The surface that the antibody covered on this stress-response A/B barrel domain protein centred on the start of a helix and the loop leading into it. A second helix flanked it on one side, and an acidic loop with its adjoining strands lay on the other.

Target sequence: MFKRIVLLKSPDAAAVSTLLQELHAFPGQVPGLVAVEVIADSGERSLGFDQGFILTFTDESVLPGWREHPLHAGFRPRLRALCQMLIFDYPHPAPAHQKEDHYAYV

Starting antibody Fv: VH: DVQLVESGGGLVQPGGSRKLSCSASGFTFSDYNMHWVRQAPEKGLEWVAYINRSGSVKYYADTVKGRFTISRDDPKNTLFLQMTSLRSEDTAMYYCVRDVITSGGSRMDFWGQGTTLTVSS VL: DIVMTQATSSVPVTPGESVSISCRSSKSISASPSNSFLYWFLQRPGQSPQLLIYRASNRASGVPDRFSGSGSGTAFTLTISRLEAEDVGVYYCMQQLEFPYTFGAGTKLELK

Predicted starting complex, target first:
């Protein structure tokens, strides 16, 4: 798995939150995009980056196709018009140790 | 001084079309988000539409979605509301509203005087 | 849609008194205890709405300090101390947490 975290800073909170709802339709239409999670900070330590989302891809090789995908091409310019963005990418191994038998011995 | 002057209202028949205009002066129009807000006679306020600074992001109230289009012409300092398939429920005073955006958030800080649209047979 | 409720539609007032106007939202409009997306407007007779308070407690430019806002979550109050005759009109609360932006029905202050 490969993950992208995007944190967003914008004075226009309602416009951003409305735009982020479009992401929920992207899994199943974007090859290799497994999941989308829309997030909002409930604290006071985000330096103004109060909204964001997490994309989960099958692997890093999917990213060129994502960059060129029509849904992303339509989404990204509107997001940039509303927000400053922090983008954080990392590999994420499969959660093999999250099975219940691991907890049975703790 | 900041001014927002709406025009283009008047009497129109149900099913008709009308384009409202809002002329802005006294500030850098292209730096601001803009809204339309309406008020039916002797009633409260209803948000109608939003357009961001670049014009790339637009949102509408469900009551007008598919019938109304917000747009802006920044070289002419003008905001528009194109209205089609007008209904009697669209009868209202229409306000052009400036939305100042700062690091502390957005706010509707200046309202025009409004223009009246009457939809009647 | 977030429903904004102003339970009182009209309040008779006398200059010099203190008056409070309540507003409730159908869900929390606070991102944090110190950041609520609640706004107050005054519409004087024959005039356009005027912004008084933004984000629950911040006075807009040029608004006298006799106007103050408080509250968080789902319950908010606008307080006018030492009310003046020019303060009569209809007071609206509004939320900007999400589209559509929604207003309360208004609370009219009128001289006794």
């Amino acid at each position: 798995m490969f993950k992208r975290i995007v944190l967003l800073k914008s004075p226009d909170a309602a416009a951003v939150s409305t735009l982020l709802q479009e992401l929920h339709a992207f899994p199943g239409q974007v090859p290799g995009l497994v999941a989308v999670e829309v997030i909002a900070d409930s604290g006071e330590r985000s330096l103004g980056f109060d909204q964001g989302f997490i994309l989960t891809f099958t692997d890093e090789s999917v990213l060129p196709g994502w960059r060129e995908h029509p849904l992303h091409a339509g989404f990204r310019p509107r997001l940039r018009a509303l927000c400053q963005m922090l983008i954080f990418d990392y590999p994420h191994p499969a959660p093999a140790h999250q099975k219940e038998d691991h907890y049975a011995y703790v | 001084d900041v001014q927002l002057v709406e025009s283009g209202g008047g009497l129109v028949q149900p099913g008709g079309s009308r384009k409202l205009s809002c002329s802005a002066s006294g500030f850098t129009f292209s730096d601001y988000n803009m809204h339309w807000v309406r008020q039916a006679p002797e009633k409260g306020l209803e948000w109608v539409a939003y357009i961001n600074r670049s014009g790339s992001v637009k949102y509408y109230a469900d009551t007008v979605k598919g019938r109304f289009t917000i747009s802006r012409d920044d070289p002419k300092n003008t905001l528009f509301l194109q209205m089609t398939s007008l209904r009697s429920e669209d009868t209202a005073m229409y306000y052009c509203v400036r939305d100042v955006i700062t690091s502390g958030g957005s706010r509707m800080d200046f309202w025009g005087q409004g223009t009246t649209l009457t939809v009647s047979s | 849609d977030i429903v904004m409720t102003q339970a009182t539609s009209s309040v008779p007032v006398t200059p010099g008194e203190s008056v409070s106007i309540s507003c409730r939202s159908s869900k929390s409009i606070s991102a944090s205890p110190s950041n609520s997306f609640l706004y107050w407007f005054l519409q004087r007779p024959g005039q356009s709405p005027q912004l008084l308070i933004y984000r629950a407690s911040n006075r807009a430019s040029g608004v006298p300090d006799r106007f103050s806002g408080s509250g968080s979550g789902t319950a908010f109050t606008l307080t006018i101390s030492r009310l003046e005759a020019e303060d009569v009109g209809v007071y609206y609360c509004m939320q900007q947490l999400e589209f559509p932006y929604t207003f309360g029905a208004g609370t009219k202050l009128e001289l006794k």

Residues are numbered sequentially along each chain, with H: and L: marking the heavy and light chains; unprefixed residues belong to the target. All structures and outcomes were computed, so each gain or loss reflects a prediction rather than an experiment.

At the outset, H:Asn33 and H:Tyr50 hydrogen-bonded to Asp12, the light chain's third complementarity-determining region (CDR-L3) lay over Ala14 and Ala15, and CDR-L1 reached Ala13 and Glu44. Each mutant was built on and compared with the baseline, the best design up to that point.

In H:Y59F/H:I101Y, the original CDR-H2 tyrosine had packed on Ala15 and Thr18 and hydrogen-bonded to the backbone at Ala15 and Leu19, while the CDR-H3 isoleucine had rested on Pro11. The result was a large predicted loss. No reliable pose emerged, so the effects of removing one hydroxyl and adding a bulky phenol could not be separated.

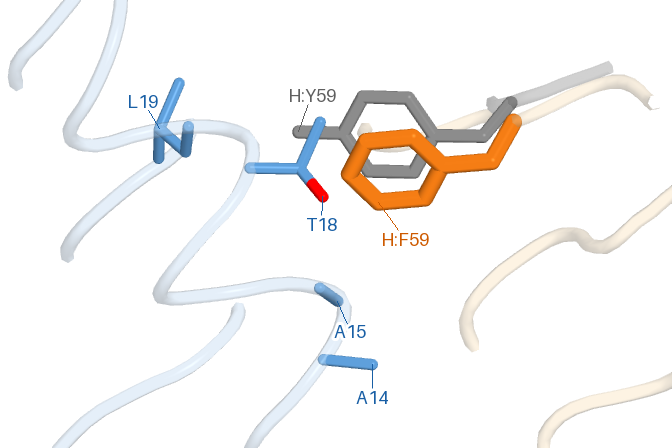
H:Y59F overlaid on the baseline pose near Ala15, Thr18 and Leu19, with the old side chain gray, the new one orange and target residues blue. Only one of the repeated predictions is pictured each time, with dashes for its possible hydrogen bonds; the text follows the consensus of the predictions, so the two can differ.

L:L97M/L:E98I changed neighbouring CDR-L3 residues that had only grazed Ala14 and, for the leucine, Ser17. A predicted gain made this the baseline. L:Ile98 packed on Ser17, Thr18 and Gln21, while the backbones of L:Met97 and L:Phe99 hydrogen-bonded to Ser17 and Thr18, respectively. Replacing a charge with a branched hydrocarbon plausibly helped the loop settle against the helix, although neither mutation was tested alone.

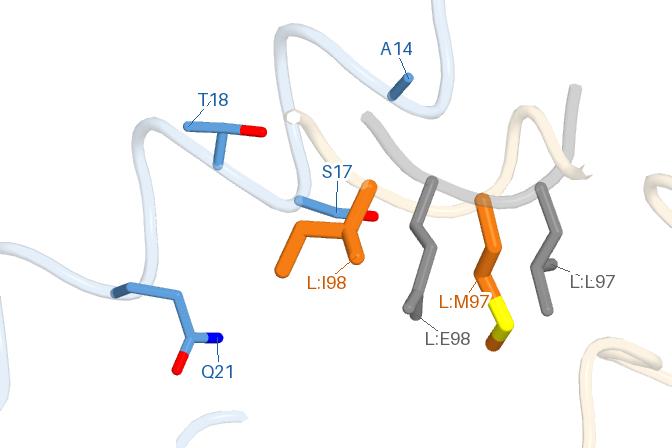
L:L97M/L:E98I beside Ala14, Ser17, Thr18 and Gln21.

H:N33D/H:G105D placed carboxylates where an asparagine had hydrogen-bonded to Asp12 and a glycine had brushed Pro11. The predicted loss was large, and the complex could not be modelled with confidence. Repulsion from Asp12 was a likely contributor, since aspartate keeps asparagine's shape but exchanges its donor group for negative charge.

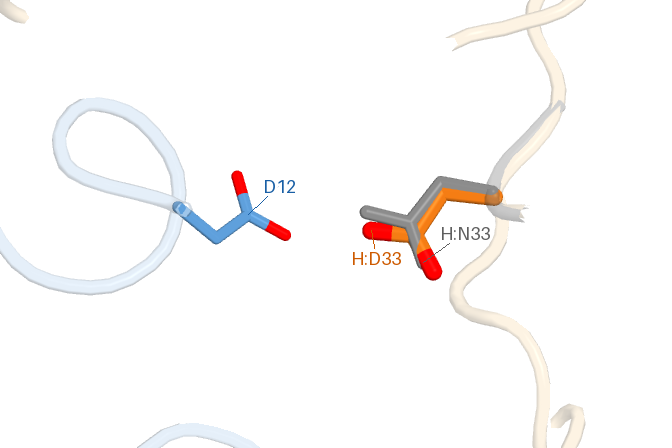
H:N33D overlaid on the baseline pose beside Asp12.

In L:S32Q/L:F37L/L:F99Y, the serine had skimmed Ser42 and Gly43, L:Phe37 had packed on Ala13, and L:Phe99 had covered Ala14, Ala15 and Thr18. The trio brought a predicted gain and was carried forward. L:Gln32 hydrogen-bonded to the Asp41 backbone, and L:Tyr99 kept its predecessor's contacts. The glutamine's reach may have helped, though L:Leu37 left Ala13 and the backbone bonds to Pro11 and Ser17 disappeared.

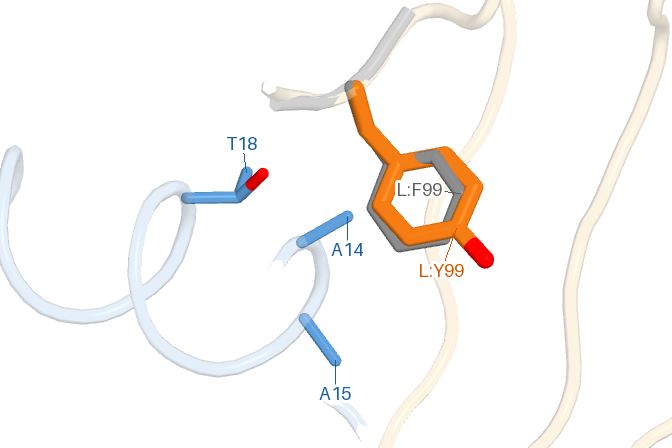
L:F99Y against Ala14, Ala15 and Thr18.

L:L37Y/L:Y101S replaced that detached leucine and a tyrosine that had packed on Ala14. The baseline advanced with this predicted gain. L:Tyr37 restored packing on Ala13, L:Gln32 bonded to Asp50, and L:Met97 recovered its bond to Ser17, while L:Ser101 made no lasting contact. A ring apparently reached Ala13 better than leucine, and the ring at L:101 was dispensable in this setting.

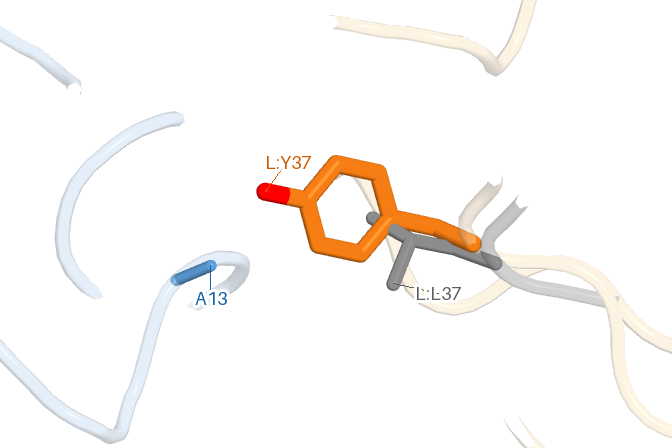
L:L37Y beside Ala13.

H:N52Y/L:A31H enlarged two peripheral residues, the asparagine near Ala81 and Leu82 and the alanine near Asp41 and Ser42. The prediction was essentially unchanged, and the baseline stayed. H:Tyr52 packed on Ala81 and Leu82 and bonded to the Ala81 backbone, while L:His31 packed on Ala40 and Gln51. Losing the bond from L:Gln32 to Asp50 may have offset these additions.

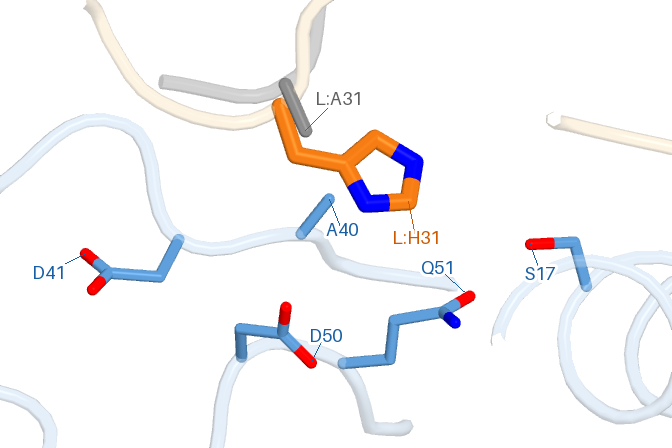
L:A31H among Ser17, Ala40, Asp41, Asp50 and Gln51.

H:V57Q/L:Q32N altered a valine that had packed on Arg78 and Leu82 and shortened the glutamine bonded to Asp50. A large predicted loss followed. H:Gln57 kept the same neighbours, whereas L:Asn32 shifted to Ser42 and the Gly43 backbone. Valine's compact shape may have suited the second helix better, or the shorter amide may have lacked reach.

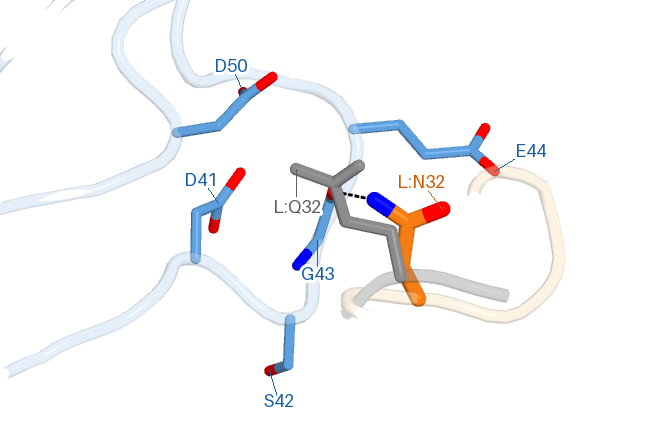
L:Q32N near Asp41, Ser42, Gly43, Glu44 and Asp50.

In H:S56Y/H:Y59I, the serine had lain at the fringe of Arg78 and Ala81, and the tyrosine had both packed and hydrogen-bonded on the central helix. This pair gave a predicted loss. H:Tyr56 packed on Ala81, and H:Ile59 still touched Ala15 and Thr18 without the hydrogen bonds. Isoleucine may have covered the helix less well than a ring, although H:Tyr56 could also have been responsible.

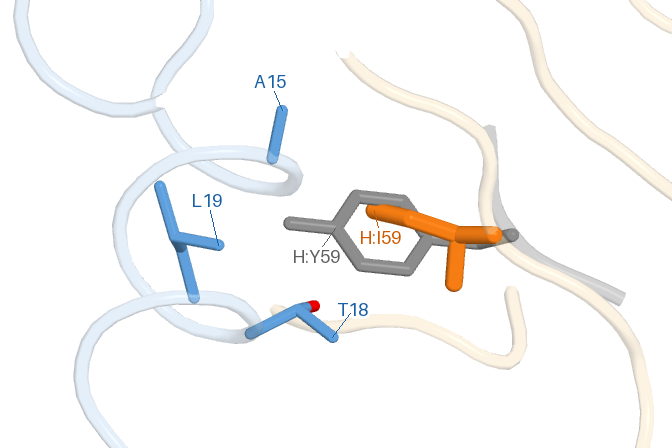
H:Y59I beside Ala15, Thr18 and Leu19.

L:Y37D/L:I98F exchanged the ring on Ala13 and the isoleucine spanning Ser17, Thr18 and Gln21. The predicted loss was large. L:Asp37 lost contact, L:Phe98 missed Thr18, and the L:Met97 bond to Ser17 vanished. H:Arg107 formed a salt bridge with Asp12, but the like-charged H:Asp99 also drew close to it. Poorer packing at both mutated sites was a likely cause.

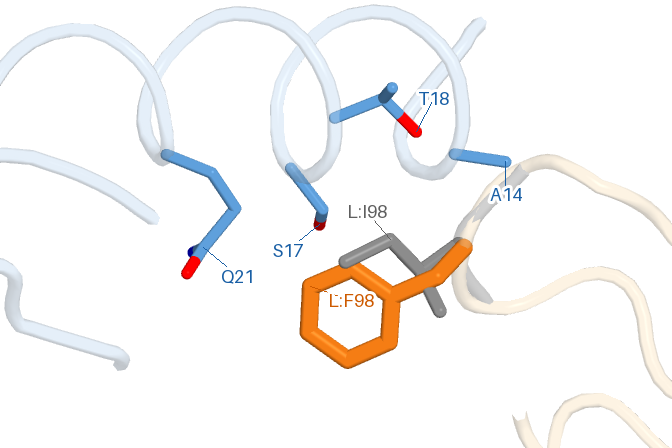
L:I98F beside Ala14, Ser17, Thr18 and Gln21.

H:S54D/L:A31M changed a serine that had just reached Ala81 and the alanine bordering Asp41 and Ser42. With a predicted gain, it became the baseline. H:Asp54 remained marginal, while L:Met31 packed on Gln51 and L:Pro33 on Gly43. L:Gln32 gave up Asp50, and in this baseline bonded to Asp41 and the Gly43 backbone. The contacts suggested a better-seated CDR-L1, without excluding a contribution from the aspartate.

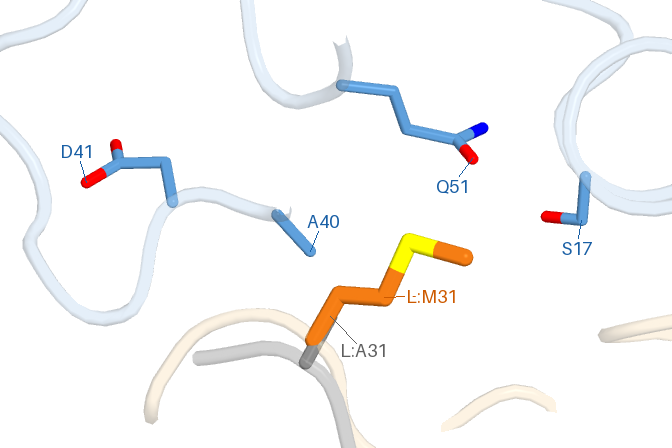
L:A31M near Ser17, Ala40, Asp41 and Gln51.

H:V57L/H:T102P replaced the valine on Arg78 and Leu82 and a threonine at the edge of Pro11. The outcome was a large predicted loss. Both newcomers kept those contacts, and H:Arg107 paired with Asp12, but H:Tyr59 lost its bond to Ala15 and H:Ser106 its backbone bond to Pro11. Proline may have distorted CDR-H3, or the larger side chain at H:57 may have displaced CDR-H2.

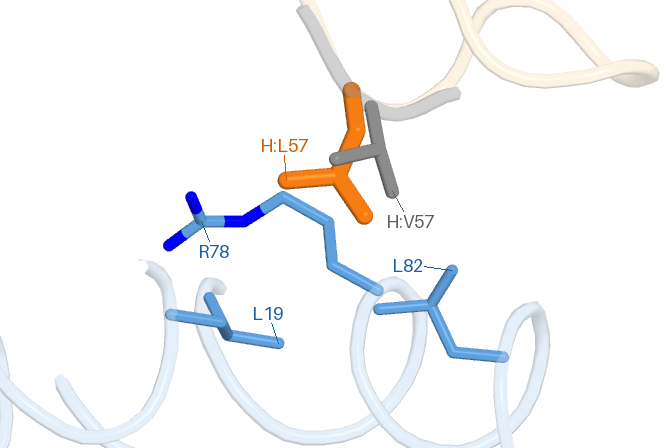
H:V57L near Leu19, Arg78 and Leu82.

L:N58T/L:M97L/L:Y99I combined changes to an asparagine without lasting target contact, the methionine bonded to Ser17, and the tyrosine covering Ala14, Ala15 and Thr18. A large predicted loss left no dependable pose. Leucine at L:97 had been compatible with the starting complex, so suspicion fell mainly on removing the ring at L:99.

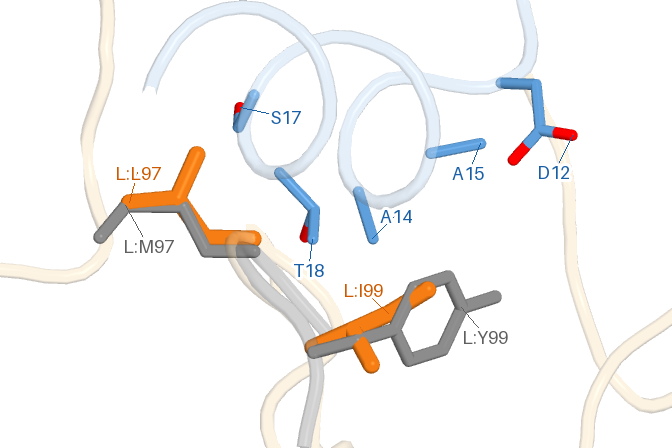
L:M97L/L:Y99I near Asp12, Ala14, Ala15, Ser17 and Thr18.

In H:Y50R/H:I101L, the tyrosine had bonded to Asp12 and packed on Ala15, and the isoleucine had touched Pro11. The mutant showed a predicted loss. H:Arg50 made a salt bridge with Asp12 but left Ala15, H:Leu101 packed on Pro11 and Asp12, and L:Pro33 lost Gly43 and Glu44. Charge pairing, which carries a cost in shed water, apparently did not repay the lost packing.

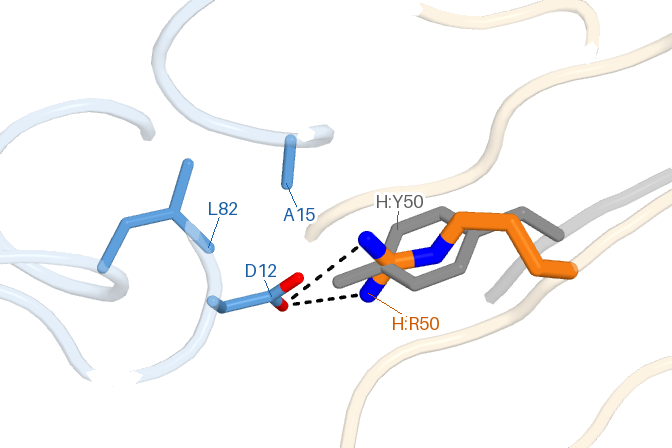
H:Y50R beside Asp12, Ala15 and Leu82.

H:G105S/L:Y37R/L:I98F altered the glycine near Pro11, the tyrosine on Ala13 and the isoleucine on the central helix. It registered a predicted loss. H:Ser105 stayed peripheral, L:Arg37 only grazed Ala13 and Asp50, and L:Phe98 again missed Thr18, while CDR-L1 loosened from Gly43. Like aspartate, arginine seemed a poor match for the methyl group of Ala13.

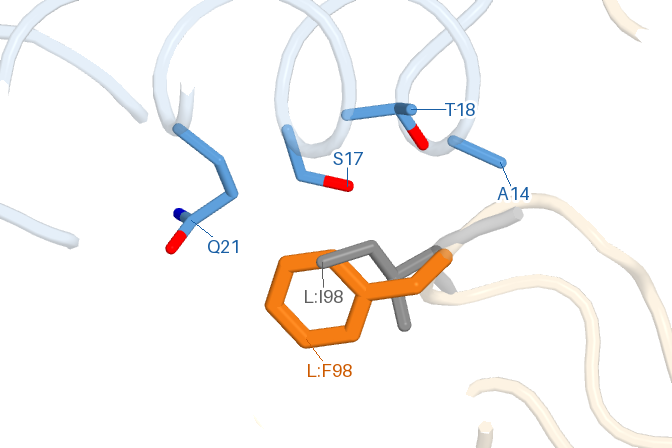
L:I98F near Ala14, Ser17, Thr18 and Gln21.

H:Y59F/H:I101F removed the hydroxyl bonded to the helix backbone and put a ring in place of the isoleucine on Pro11. There was no appreciable predicted change, and the baseline was retained. H:Phe59 packed on Ala15, Thr18 and Leu19, H:Phe101 packed on Pro11 and Asp12, and L:Tyr37 bonded to Asp50. The H:59 hydroxyl was thus dispensable here. The earlier loss with H:Y59F may have reflected H:Tyr101 or the different baseline.

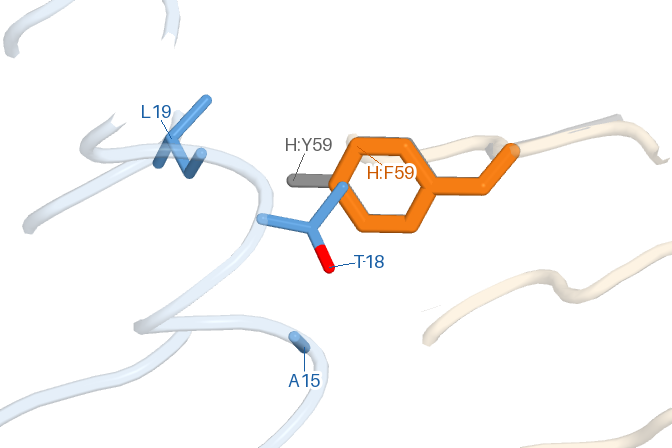
H:Y59F against Ala15, Thr18 and Leu19.

H:G105E/L:N35H/L:Y99N changed residues lightly touching Pro11 and Asp50, respectively, together with the tyrosine over Ala14, Ala15 and Thr18. The predicted loss was large, with no trustworthy pose. Both the missing ring and an added acid near Asp12 echoed earlier losses, and either could have been the cause.

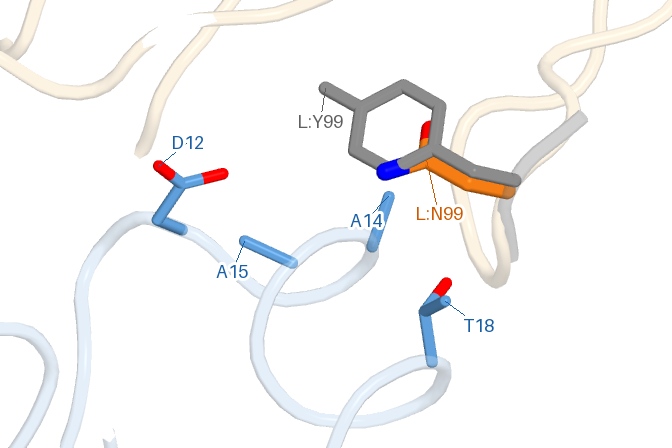
L:Y99N near Asp12, Ala14, Ala15 and Thr18.

L:N35H/L:I98T replaced the asparagine near Asp50 and the isoleucine on Ser17, Thr18 and Gln21. A predicted loss resulted. L:His35 made no stable contact, and L:Thr98 traded the packing for a hydrogen bond to Thr18. The bonds from L:Met97 to Ser17 and L:Gln32 to Gly43 disappeared. Threonine kept isoleucine's branching but probably offered too little nonpolar surface.

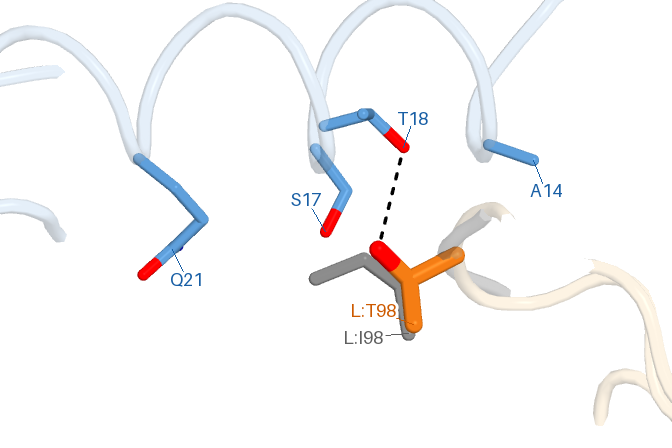
L:I98T beside Ala14, Ser17, Thr18 and Gln21.

H:S56Y/L:I98T changed the same isoleucine along with the serine bordering Arg78 and Ala81. This too was a predicted loss. H:Tyr56 packed on Ala81, and L:Thr98 again bonded to Thr18 as the L:Met97 bond to Ser17 lapsed. The recurring pattern implicated threonine, although both mutations had appeared only in losing pairs.

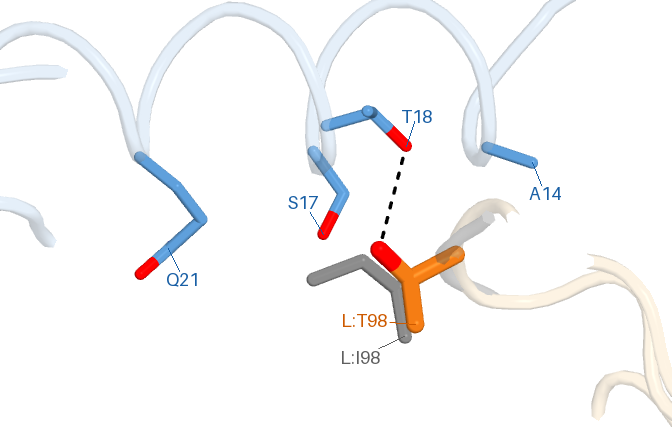
L:I98T near Ala14, Ser17, Thr18 and Gln21.

The best design overall carried H:S54D and L:A31M/L:S32Q/L:F37Y/L:L97M/L:E98I/L:F99Y/L:Y101S. It showed a large predicted gain over the start, with a confidently modelled interface.

Final sequence: VH: DVQLVESGGGLVQPGGSRKLSCSASGFTFSDYNMHWVRQAPEKGLEWVAYINRDGSVKYYADTVKGRFTISRDDPKNTLFLQMTSLRSEDTAMYYCVRDVITSGGSRMDFWGQGTTLTVSS VL: DIVMTQATSSVPVTPGESVSISCRSSKSISMQPSNSYLYWFLQRPGQSPQLLIYRASNRASGVPDRFSGSGSGTAFTLTISRLEAEDVGVYYCMQQMIYPSTFGAGTKLELK

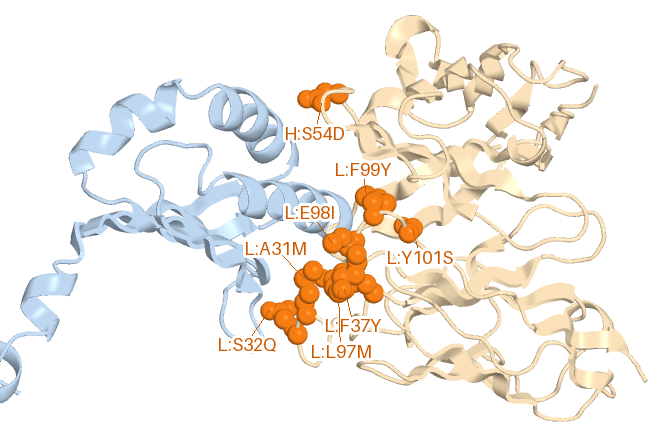
The whole final complex, with the target pale blue, the binder pale orange and side chains differing from the start as orange spheres.

Taken together, and allowing that mutations were always tested in combination, the predictions favoured close packing along the central helix. That meant aromatic rings at L:37 over Ala13 and at L:99 and H:59 around Ala15 and Thr18, with isoleucine at L:98 spanning Ser17, Thr18 and Gln21. They favoured the neutral donors H:Asn33 and H:Tyr50 at Asp12, a hydrophobic H:101 on Pro11, and a compact valine at H:57 against Arg78 and Leu82. On the other flank, methionine at L:31 and glutamine at L:32 suited Gln51 and the acidic loop.

The changes to avoid, by the same predictions, were acids near Asp12, charges at L:37, removal of the L:99 or H:59 ring, and threonine or phenylalanine at L:98. No new salt bridge or hydrogen bond rescued a mutant that had given up its packing on the central helix.